# Designing a minibinder around a tyrosine of Ectropis odorant-binding protein 17

A tyrosine projects from a helix of the target, Ectropis odorant-binding protein 17, and both helices of a 65-residue minibinder gather around its ring. All structures and binding effects described here come from computational models of the complex, and none has been measured.

Target sequence: MYKFGLVCFVLAASVVLKNDAAQLTASQKSKIYGSVLSAGMECMRDFPLSLDHIQAFRNKKAPNDEVAKCFTHCLYKKLGLMDDSGKISEKTAKAATKKVFKEGDEMFTKVEELISRCIHVNDAETSDGDKGCDRAKLAFECFIEHAKELDLDVDL

Starting binder sequence: PDLEKMTAEEIEALIEEDYKEMEKEHHRLKREGAPKSAIEEIERAMDANRVLRALHRLVVKIVNN

Co-folded model of the target and the binder:
Amino acid sequence: MYKFGLVCFVLAASVVLKNDAAQLTASQKSKIYGSVLSAGMECMRDFPLSLDHIQAFRNKKAPNDEVAKCFTHCLYKKLGLMDDSGKISEKTAKAATKKVFKEGDEMFTKVEELISRCIHVNDAETSDGDKGCDRAKLAFECFIEHAKELDLDVDL
Amino acid sequence: PDLEKMTAEEIEALIEEDYKEMEKEHHRLKREGAPKSAIEEIERAMDANRVLRALHRLVVKIVNN
Repeated sequence: MYKFGLVCFVLAASVVLKNDAAQLTASQKSKIYGSVLSAGMECMRDFPLSLDHIQAFRNKKAPNDEVAKCFTHCLYKKLGLMDDSGKISEKTAKAATKKVFKEGDEMFTKVEELISRCIHVNDAETSDGDKGCDRAKLAFECFIEHAKELDLDVDL
Repeated sequence: PDLEKMTAEEIEALIEEDYKEMEKEHHRLKREGAPKSAIEEIERAMDANRVLRALHRLVVKIVNN
């Protein structure tokens, strides 16, 4: 059972924390944290990350090796952001966002806008096709890029 | 365990407790002269635990920052 689609949400949460620490309750933070970590633990079973991978993600860099790319696809899939073929899924991503934010909230709108700006990744040519690992890397890079424009960027 | 109901501190404690059990098993295997493959298996598990801790701390920083 998916709880939340959280890479976009993690970006959104960081801006919220910068500007208004009261926008997320301790309960909401705990749910987001638990869902992302749980999904990450599951994905680590199939795509074991290294400490170098974690450091790259911390620096907002998407590693180029298959393990890191396929981990990212696995994570996005479990969070509802992507489908099995590696396409960004607006329907499931919106559903995941609604579990945390009310439709119409500023943060809900920013997350929807971020997804909208990055949906073009679905049309990109990738060498692994429907495996989705290359596309997950493209999506990560797009989310990091556009997070700055939407004031969703976070200092990690 | 249900991670969604636990605090970040409780989850870190679980990760560290698991690592301490792995350290005990690692020491035991070395003392008993276990096959190299068994020692390497526990060493890989210990490395995976440290990556999990790094991931946990990254997510905590994102959520709280």

At the outset this tyrosine, target Tyr33, meets Ala8 and Ile11 of the binder's first helix and His56, Val59, Val60 and Val63 of its second. The second helix also covers a largely hydrophobic target surface including Leu37, Met41, Met44 and Ile54, while the binder's N-terminal loop lies along target Ser30 to Ser38. Each step modifies the best design so far, and its substitutions are carried forward only if they improve on it.

## The end of the second helix and the target's C-terminus

In step 1, A54L/K61Q/N65D decreases predicted affinity. Beforehand, binder Ala54 rests on target Ile54, binder Lys61 hydrogen-bonds to the backbone of target Leu156, and binder Asn65 grazes the target. The variant cannot be placed reliably, so it is unclear what outweighs any relief from removing a positive charge near target Arg58.

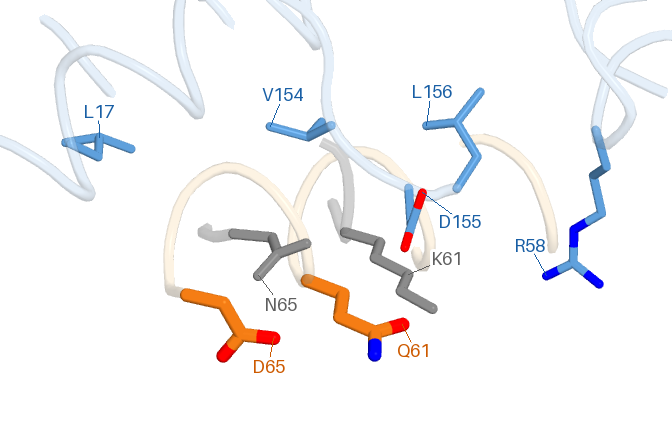
N65D and K61Q near target Arg58, Asp155 and Leu156, with old side chains in gray, new ones in orange and target residues in blue. Throughout, dashed lines are the polar contacts of just the one model drawn; the text counts only contacts that most of the models share.

Step 2, E4P/A8M/N65I, leaves predicted affinity about the same. Proline gives up the hydrogen bond from binder Glu4 to target Ser35, methionine stays on target Tyr33, and position 65 remains peripheral. That hydrogen bond appears dispensable here, although opposing effects could cancel.

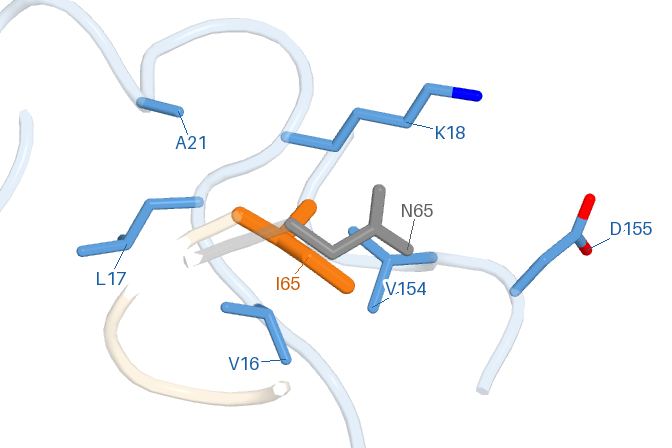
N65I beside target Val16, Leu17, Val154 and Asp155.

L58I, in step 3, brings a predicted gain and is carried forward. Leucine touches target Arg58 and Leu156, whereas isoleucine keeps only Arg58. The binder shifts, bringing its Glu4 against target Lys31 and its Ile62 against target Leu11 while shedding other contacts. Any benefit may therefore lie in the overall repositioning.

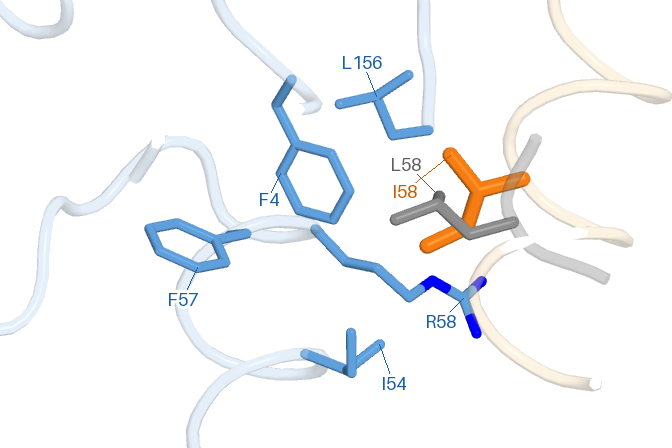
L58I among target Ile54, Phe57, Arg58 and Leu156.

For E4D/V59M/I62V, step 4, the predicted effect is negative. Binder Glu4 had lain on target Lys31 and Gly34, Val59 on target Tyr33 and Val36, and Ile62 on target Val7, Leu11 and Leu156. Resizing these side chains could spoil their fit, but the modelled arrangement is uncertain and no single substitution can be blamed.

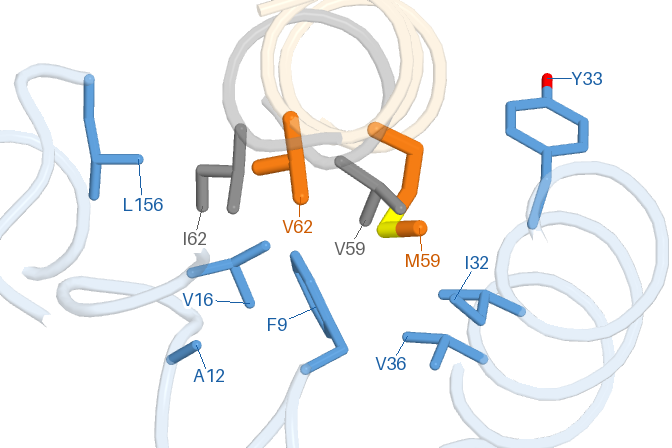
I62V and V59M with target Tyr33, Val36 and Leu156.

Step 5 makes I62L alone, and predicted affinity decreases. Isoleucine's contacts with target Val7, Leu11 and Leu156 give way to a complex with no dependable geometry. Since leucine is similar in size and hydrophobicity, the position of the side chain's branch probably matters.

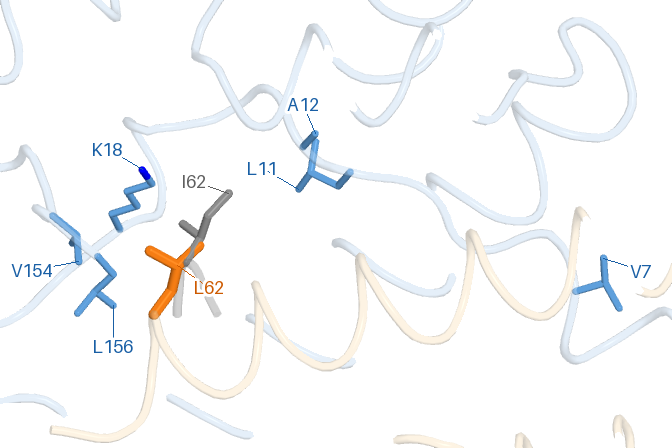
I62L near target Val7, Leu11 and Leu156.

## The tyrosine's helix and its flanks

Step 6, T7S/H27F/N64D, yields a large predicted gain, and all three substitutions are kept. Binder Asn64 hydrogen-bonds to target Lys29 and Tyr33; aspartate retains the tyrosine bond and forms a salt bridge with the lysine. Binder position 7 only brushes the target, and position 27 makes no lasting contact. Charge pairing is the likeliest explanation, though N64D is not tested alone.

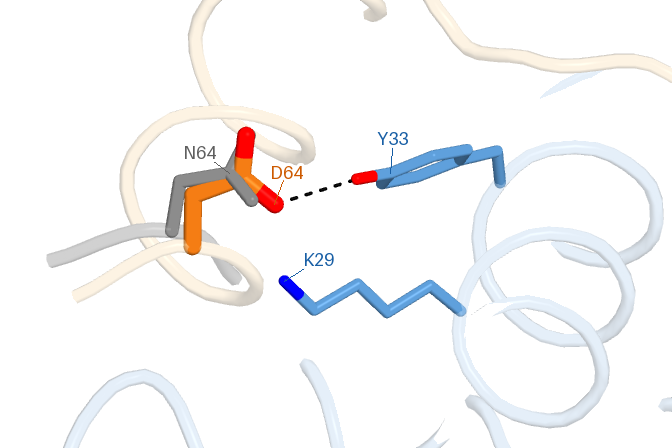
N64D with target Lys29 and Tyr33.

E4D/A8F/V60A is predicted to be severely damaging in step 7. Binder Glu4 had hydrogen-bonded to target Ser35 and, backbone to backbone, to Lys31, while binder Ala8 and Val60 flanked target Tyr33. Phenylalanine might crowd the ring and alanine leave it less covered, but no trustworthy placement emerges to show this.

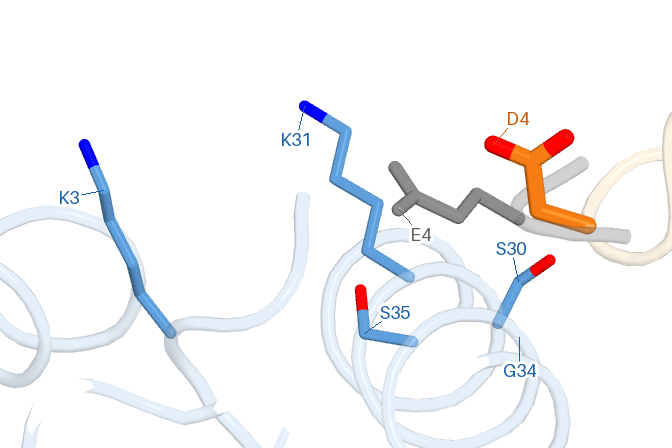
E4D beside target Lys31, Gly34 and Ser35.

The reversal I58L, step 8, is predicted to be tolerated, with little change, so isoleucine stays. Leucine adds target Phe57 to the existing contacts with Arg58 and Leu156. The earlier advantage of isoleucine seems to depend on the surrounding design.

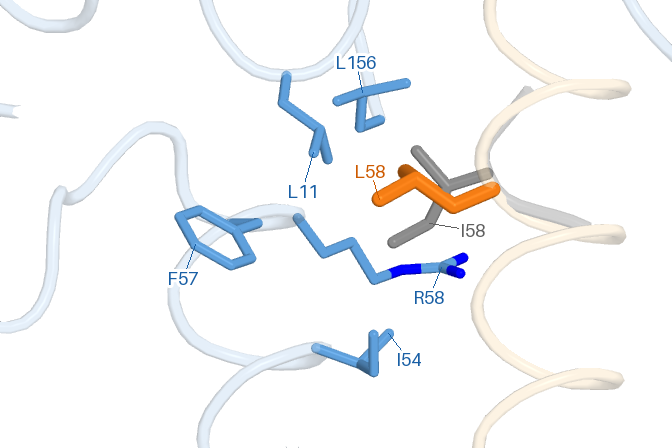
I58L with target Phe57, Arg58 and Leu156.

With L3I/A8R/I58V in step 9, predicted affinity decreases sharply. Binder position 3 trades target Gly34 and Ser38 for Met41, arginine remains on target Tyr33, and the smaller valine loses target Leu156. The backbone hydrogen bond between binder Met6 and target Ser30 also disappears. A disturbed loop and thinner packing may both contribute.

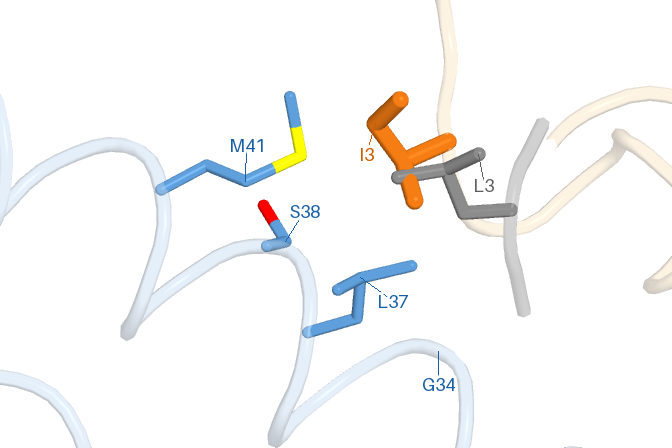
L3I among target Gly34, Leu37, Ser38 and Met41.

Step 10, V63W, produces a large predicted loss. Binder Val63 nestles among target Val10, Lys29, Ile32 and Tyr33. An indole ring is probably too bulky for this space, although the variant's position is too uncertain to confirm a clash.

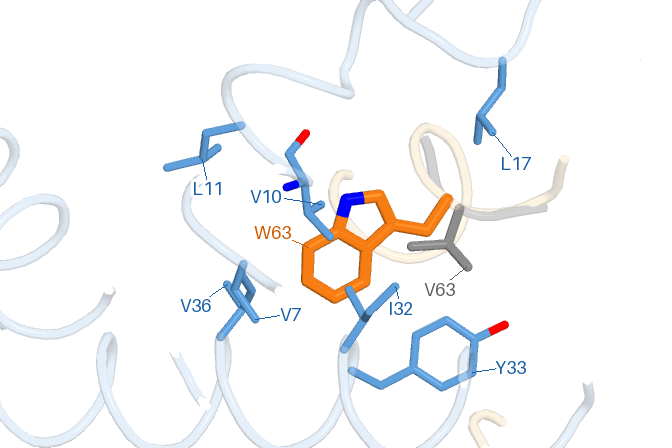
V63W, laid onto the earlier design's pose, near target Val10, Ile32 and Tyr33.

The predicted effect of L3M/E4W/A48N, step 11, is strongly negative. Binder Leu3 and Glu4 had fitted against the target helix around Gly34, while binder Ala48 only skimmed target Met44. Glycine allows a close approach that tryptophan might obstruct, but without a reliable model the cause remains open.

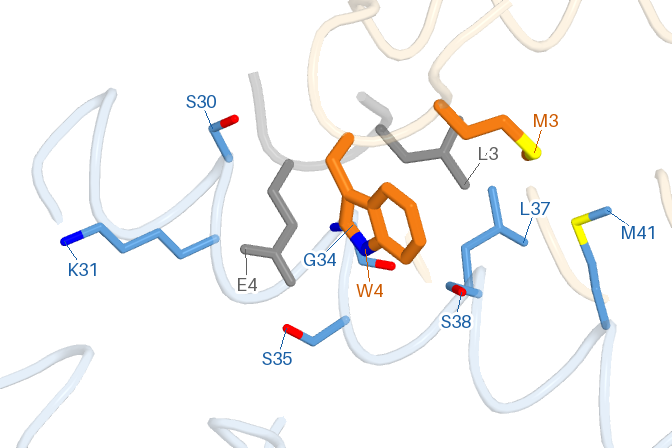
E4W and L3M along target Lys31, Gly34, Leu37 and Ser38.

## The hydrophobic surface under the second helix

Step 12 combines V51L/L52I/I58V, and predicted affinity decreases greatly. Binder Val51 had been surrounded by target Met44, Leu49, Ser50, Leu51 and Ile54, with binder Leu52 on target Leu37 and Met41, and binder Ile58 on target Arg58 and Leu156. The variant finds no convincing placement. All three replacements remain aliphatic, suggesting that shape matters as well as hydrophobicity.

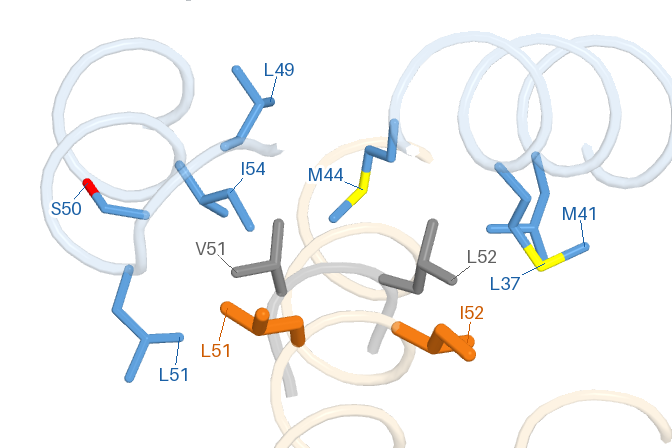
V51L and L52I with target Leu37, Met41, Met44 and Ile54.

In step 13, I15L/K20A/I58L is predicted to be advantageous and becomes the best design so far. Binder Leu58 again reaches target Phe57, while binder Leu52 gains target Met44 and binder Leu55 gains target Ile54. Position 15 scarcely meets the target, and position 20 has no stable contact. Because I58L alone was neutral, these first-helix substitutions probably contribute, in a way their own contacts do not explain.

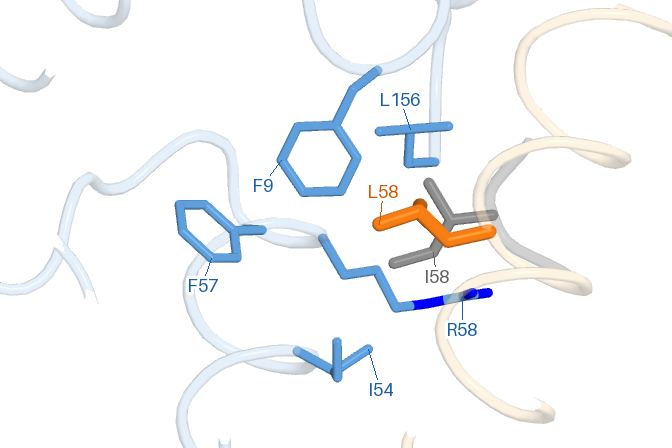
I58L near target Ile54, Phe57, Arg58 and Leu156.

## The N-terminal loop and the polar rim

M6L, step 14, has essentially no predicted effect and is not adopted. Both residues make a backbone hydrogen bond to target Ser30, an interaction that plausibly depends little on which of these side chains is present.

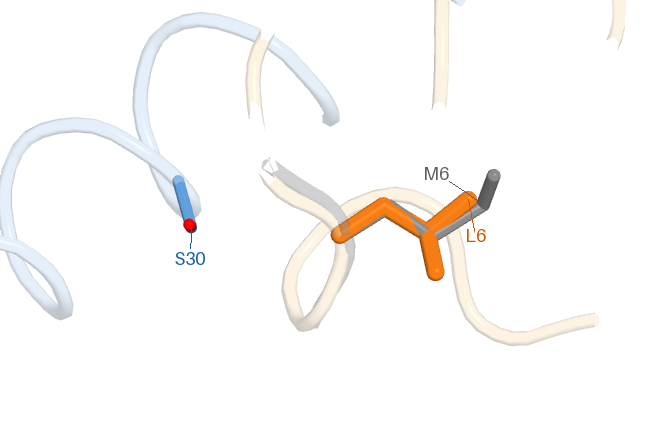
M6L beside target Ser30.

Step 15, S7Q/A48E/D64L, incurs a heavy predicted loss. Leucine still touches target Lys29 and Tyr33 but cannot supply aspartate's salt bridge or hydrogen bond. The binder shifts, and its Leu3 leaves target Gly34, Leu37 and Ser38. Binder positions 7 and 48 had only marginal contacts, which points toward D64L without isolating it.

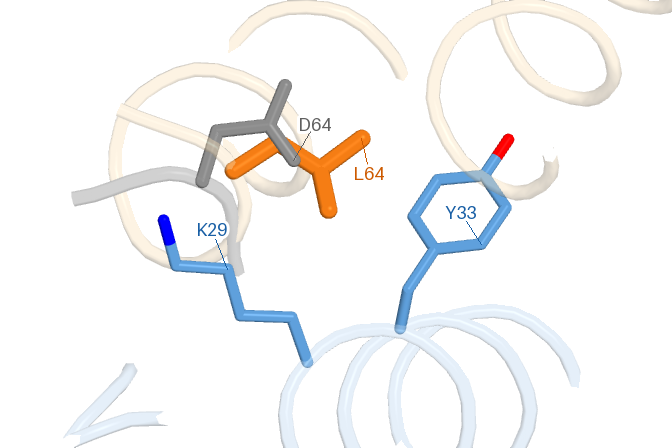
D64L with target Lys29 and Tyr33, the old binder laid onto the new pose.

K5L decreases predicted affinity in step 16. Binder Lys5 makes only glancing contact with target Ser30, and leucine makes none that persists. The contacts do not account for this result.

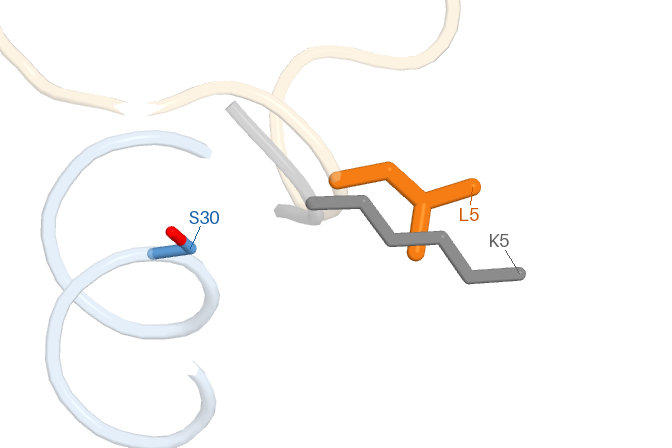
K5L near target Ser30.

## The middle of the binding face

In step 17, L52F is predicted to be highly damaging. Binder Leu52 spans target Leu37, Met41 and Met44, whereas phenylalanine keeps only the methionines. The binder moves, its Ile11 and His56 lose target Tyr33, and its Ala54 loses target Ile54. The rigid ring appears to displace packing well beyond its own position.

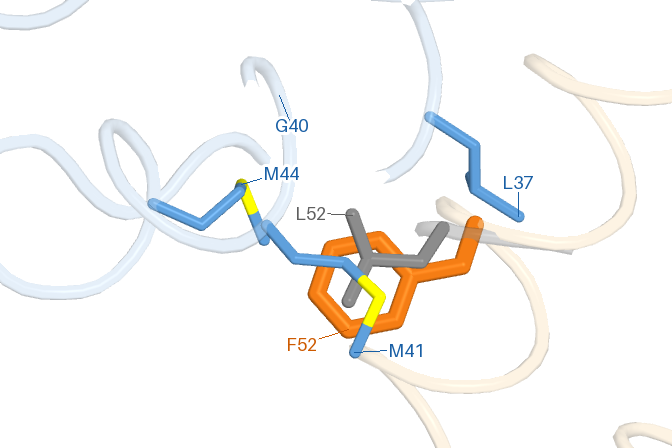
L52F among target Leu37, Gly40, Met41 and Met44.

V59F, step 18, gives a large predicted loss. Valine lies against target Tyr33 and Val36; phenylalanine keeps Val36 and reaches target Phe9, Val10 and Leu37, but leaves the tyrosine, as does binder Ile11. The new contacts apparently cannot compensate for a poorer fit around that ring.

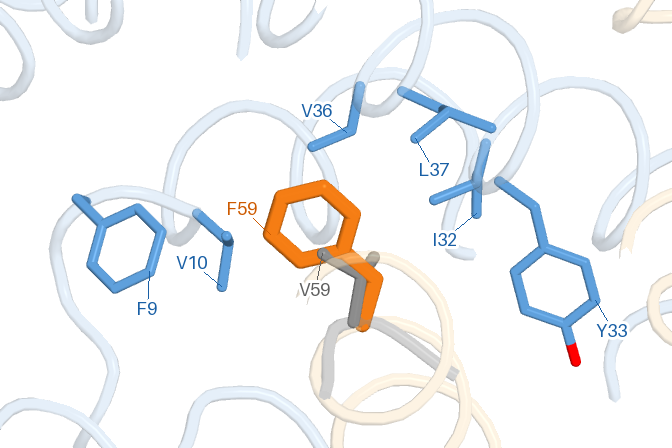
V59F with target Phe9, Val10, Tyr33, Val36 and Leu37.

For L52M, step 19, the predicted effect is negative. Methionine retains leucine's partners and adds target Gly40, yet packing is lost between binder His56 and target Tyr33 and between binder Glu4 and target Ser35. Together with L52F, this suggests that leucine's compact, branched shape best preserves the neighbouring contacts.

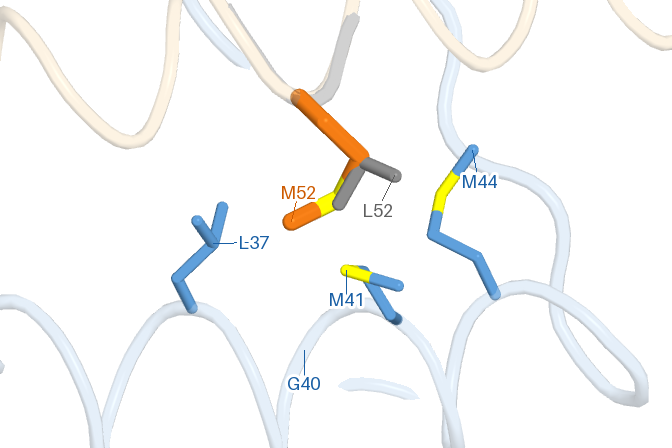
L52M among target Leu37, Gly40, Met41 and Met44.

## The interface as a whole

The overall best design comes from step 13. It carries T7S/I15L/K20A/H27F/N64D, with position 58 restored to leucine. Its predicted affinity is far above that of the start, and its interface is modelled with confidence.

Final binder sequence: PDLEKMSAEEIEALLEEDYAEMEKEHFRLKREGAPKSAIEEIERAMDANRVLRALHRLVVKIVDN

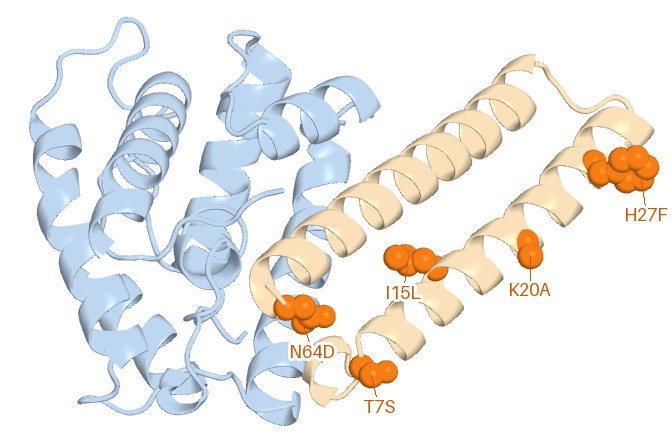
The final complex, with the target pale blue, the binder pale orange and side chains that differ from the start as orange spheres.

The predictions favor a binder that encloses target Tyr33 with Ala8, Ile11, His56, Val59, Val60 and Val63. They also favor designs with aspartate at position 64, where it pairs with target Lys29 and hydrogen-bonds to the tyrosine, although that evidence comes from combined substitutions.

Along the hydrophobic surface, the favored binder keeps Val51, Ala54 and Leu55, with leucine at 52, isoleucine at 62, and either leucine or isoleucine at 58. Its loop keeps Leu3 against the target helix, lysine at 5, and a backbone hydrogen bond from methionine or leucine at 6. The clearest things to avoid are aromatic side chains at binder positions 52, 59 and 63, each of which causes a large predicted loss alone. Even the conservative L52M and I62L lower predicted affinity, so this target appears to reward closely fitted aliphatic side chains over added hydrophobic bulk.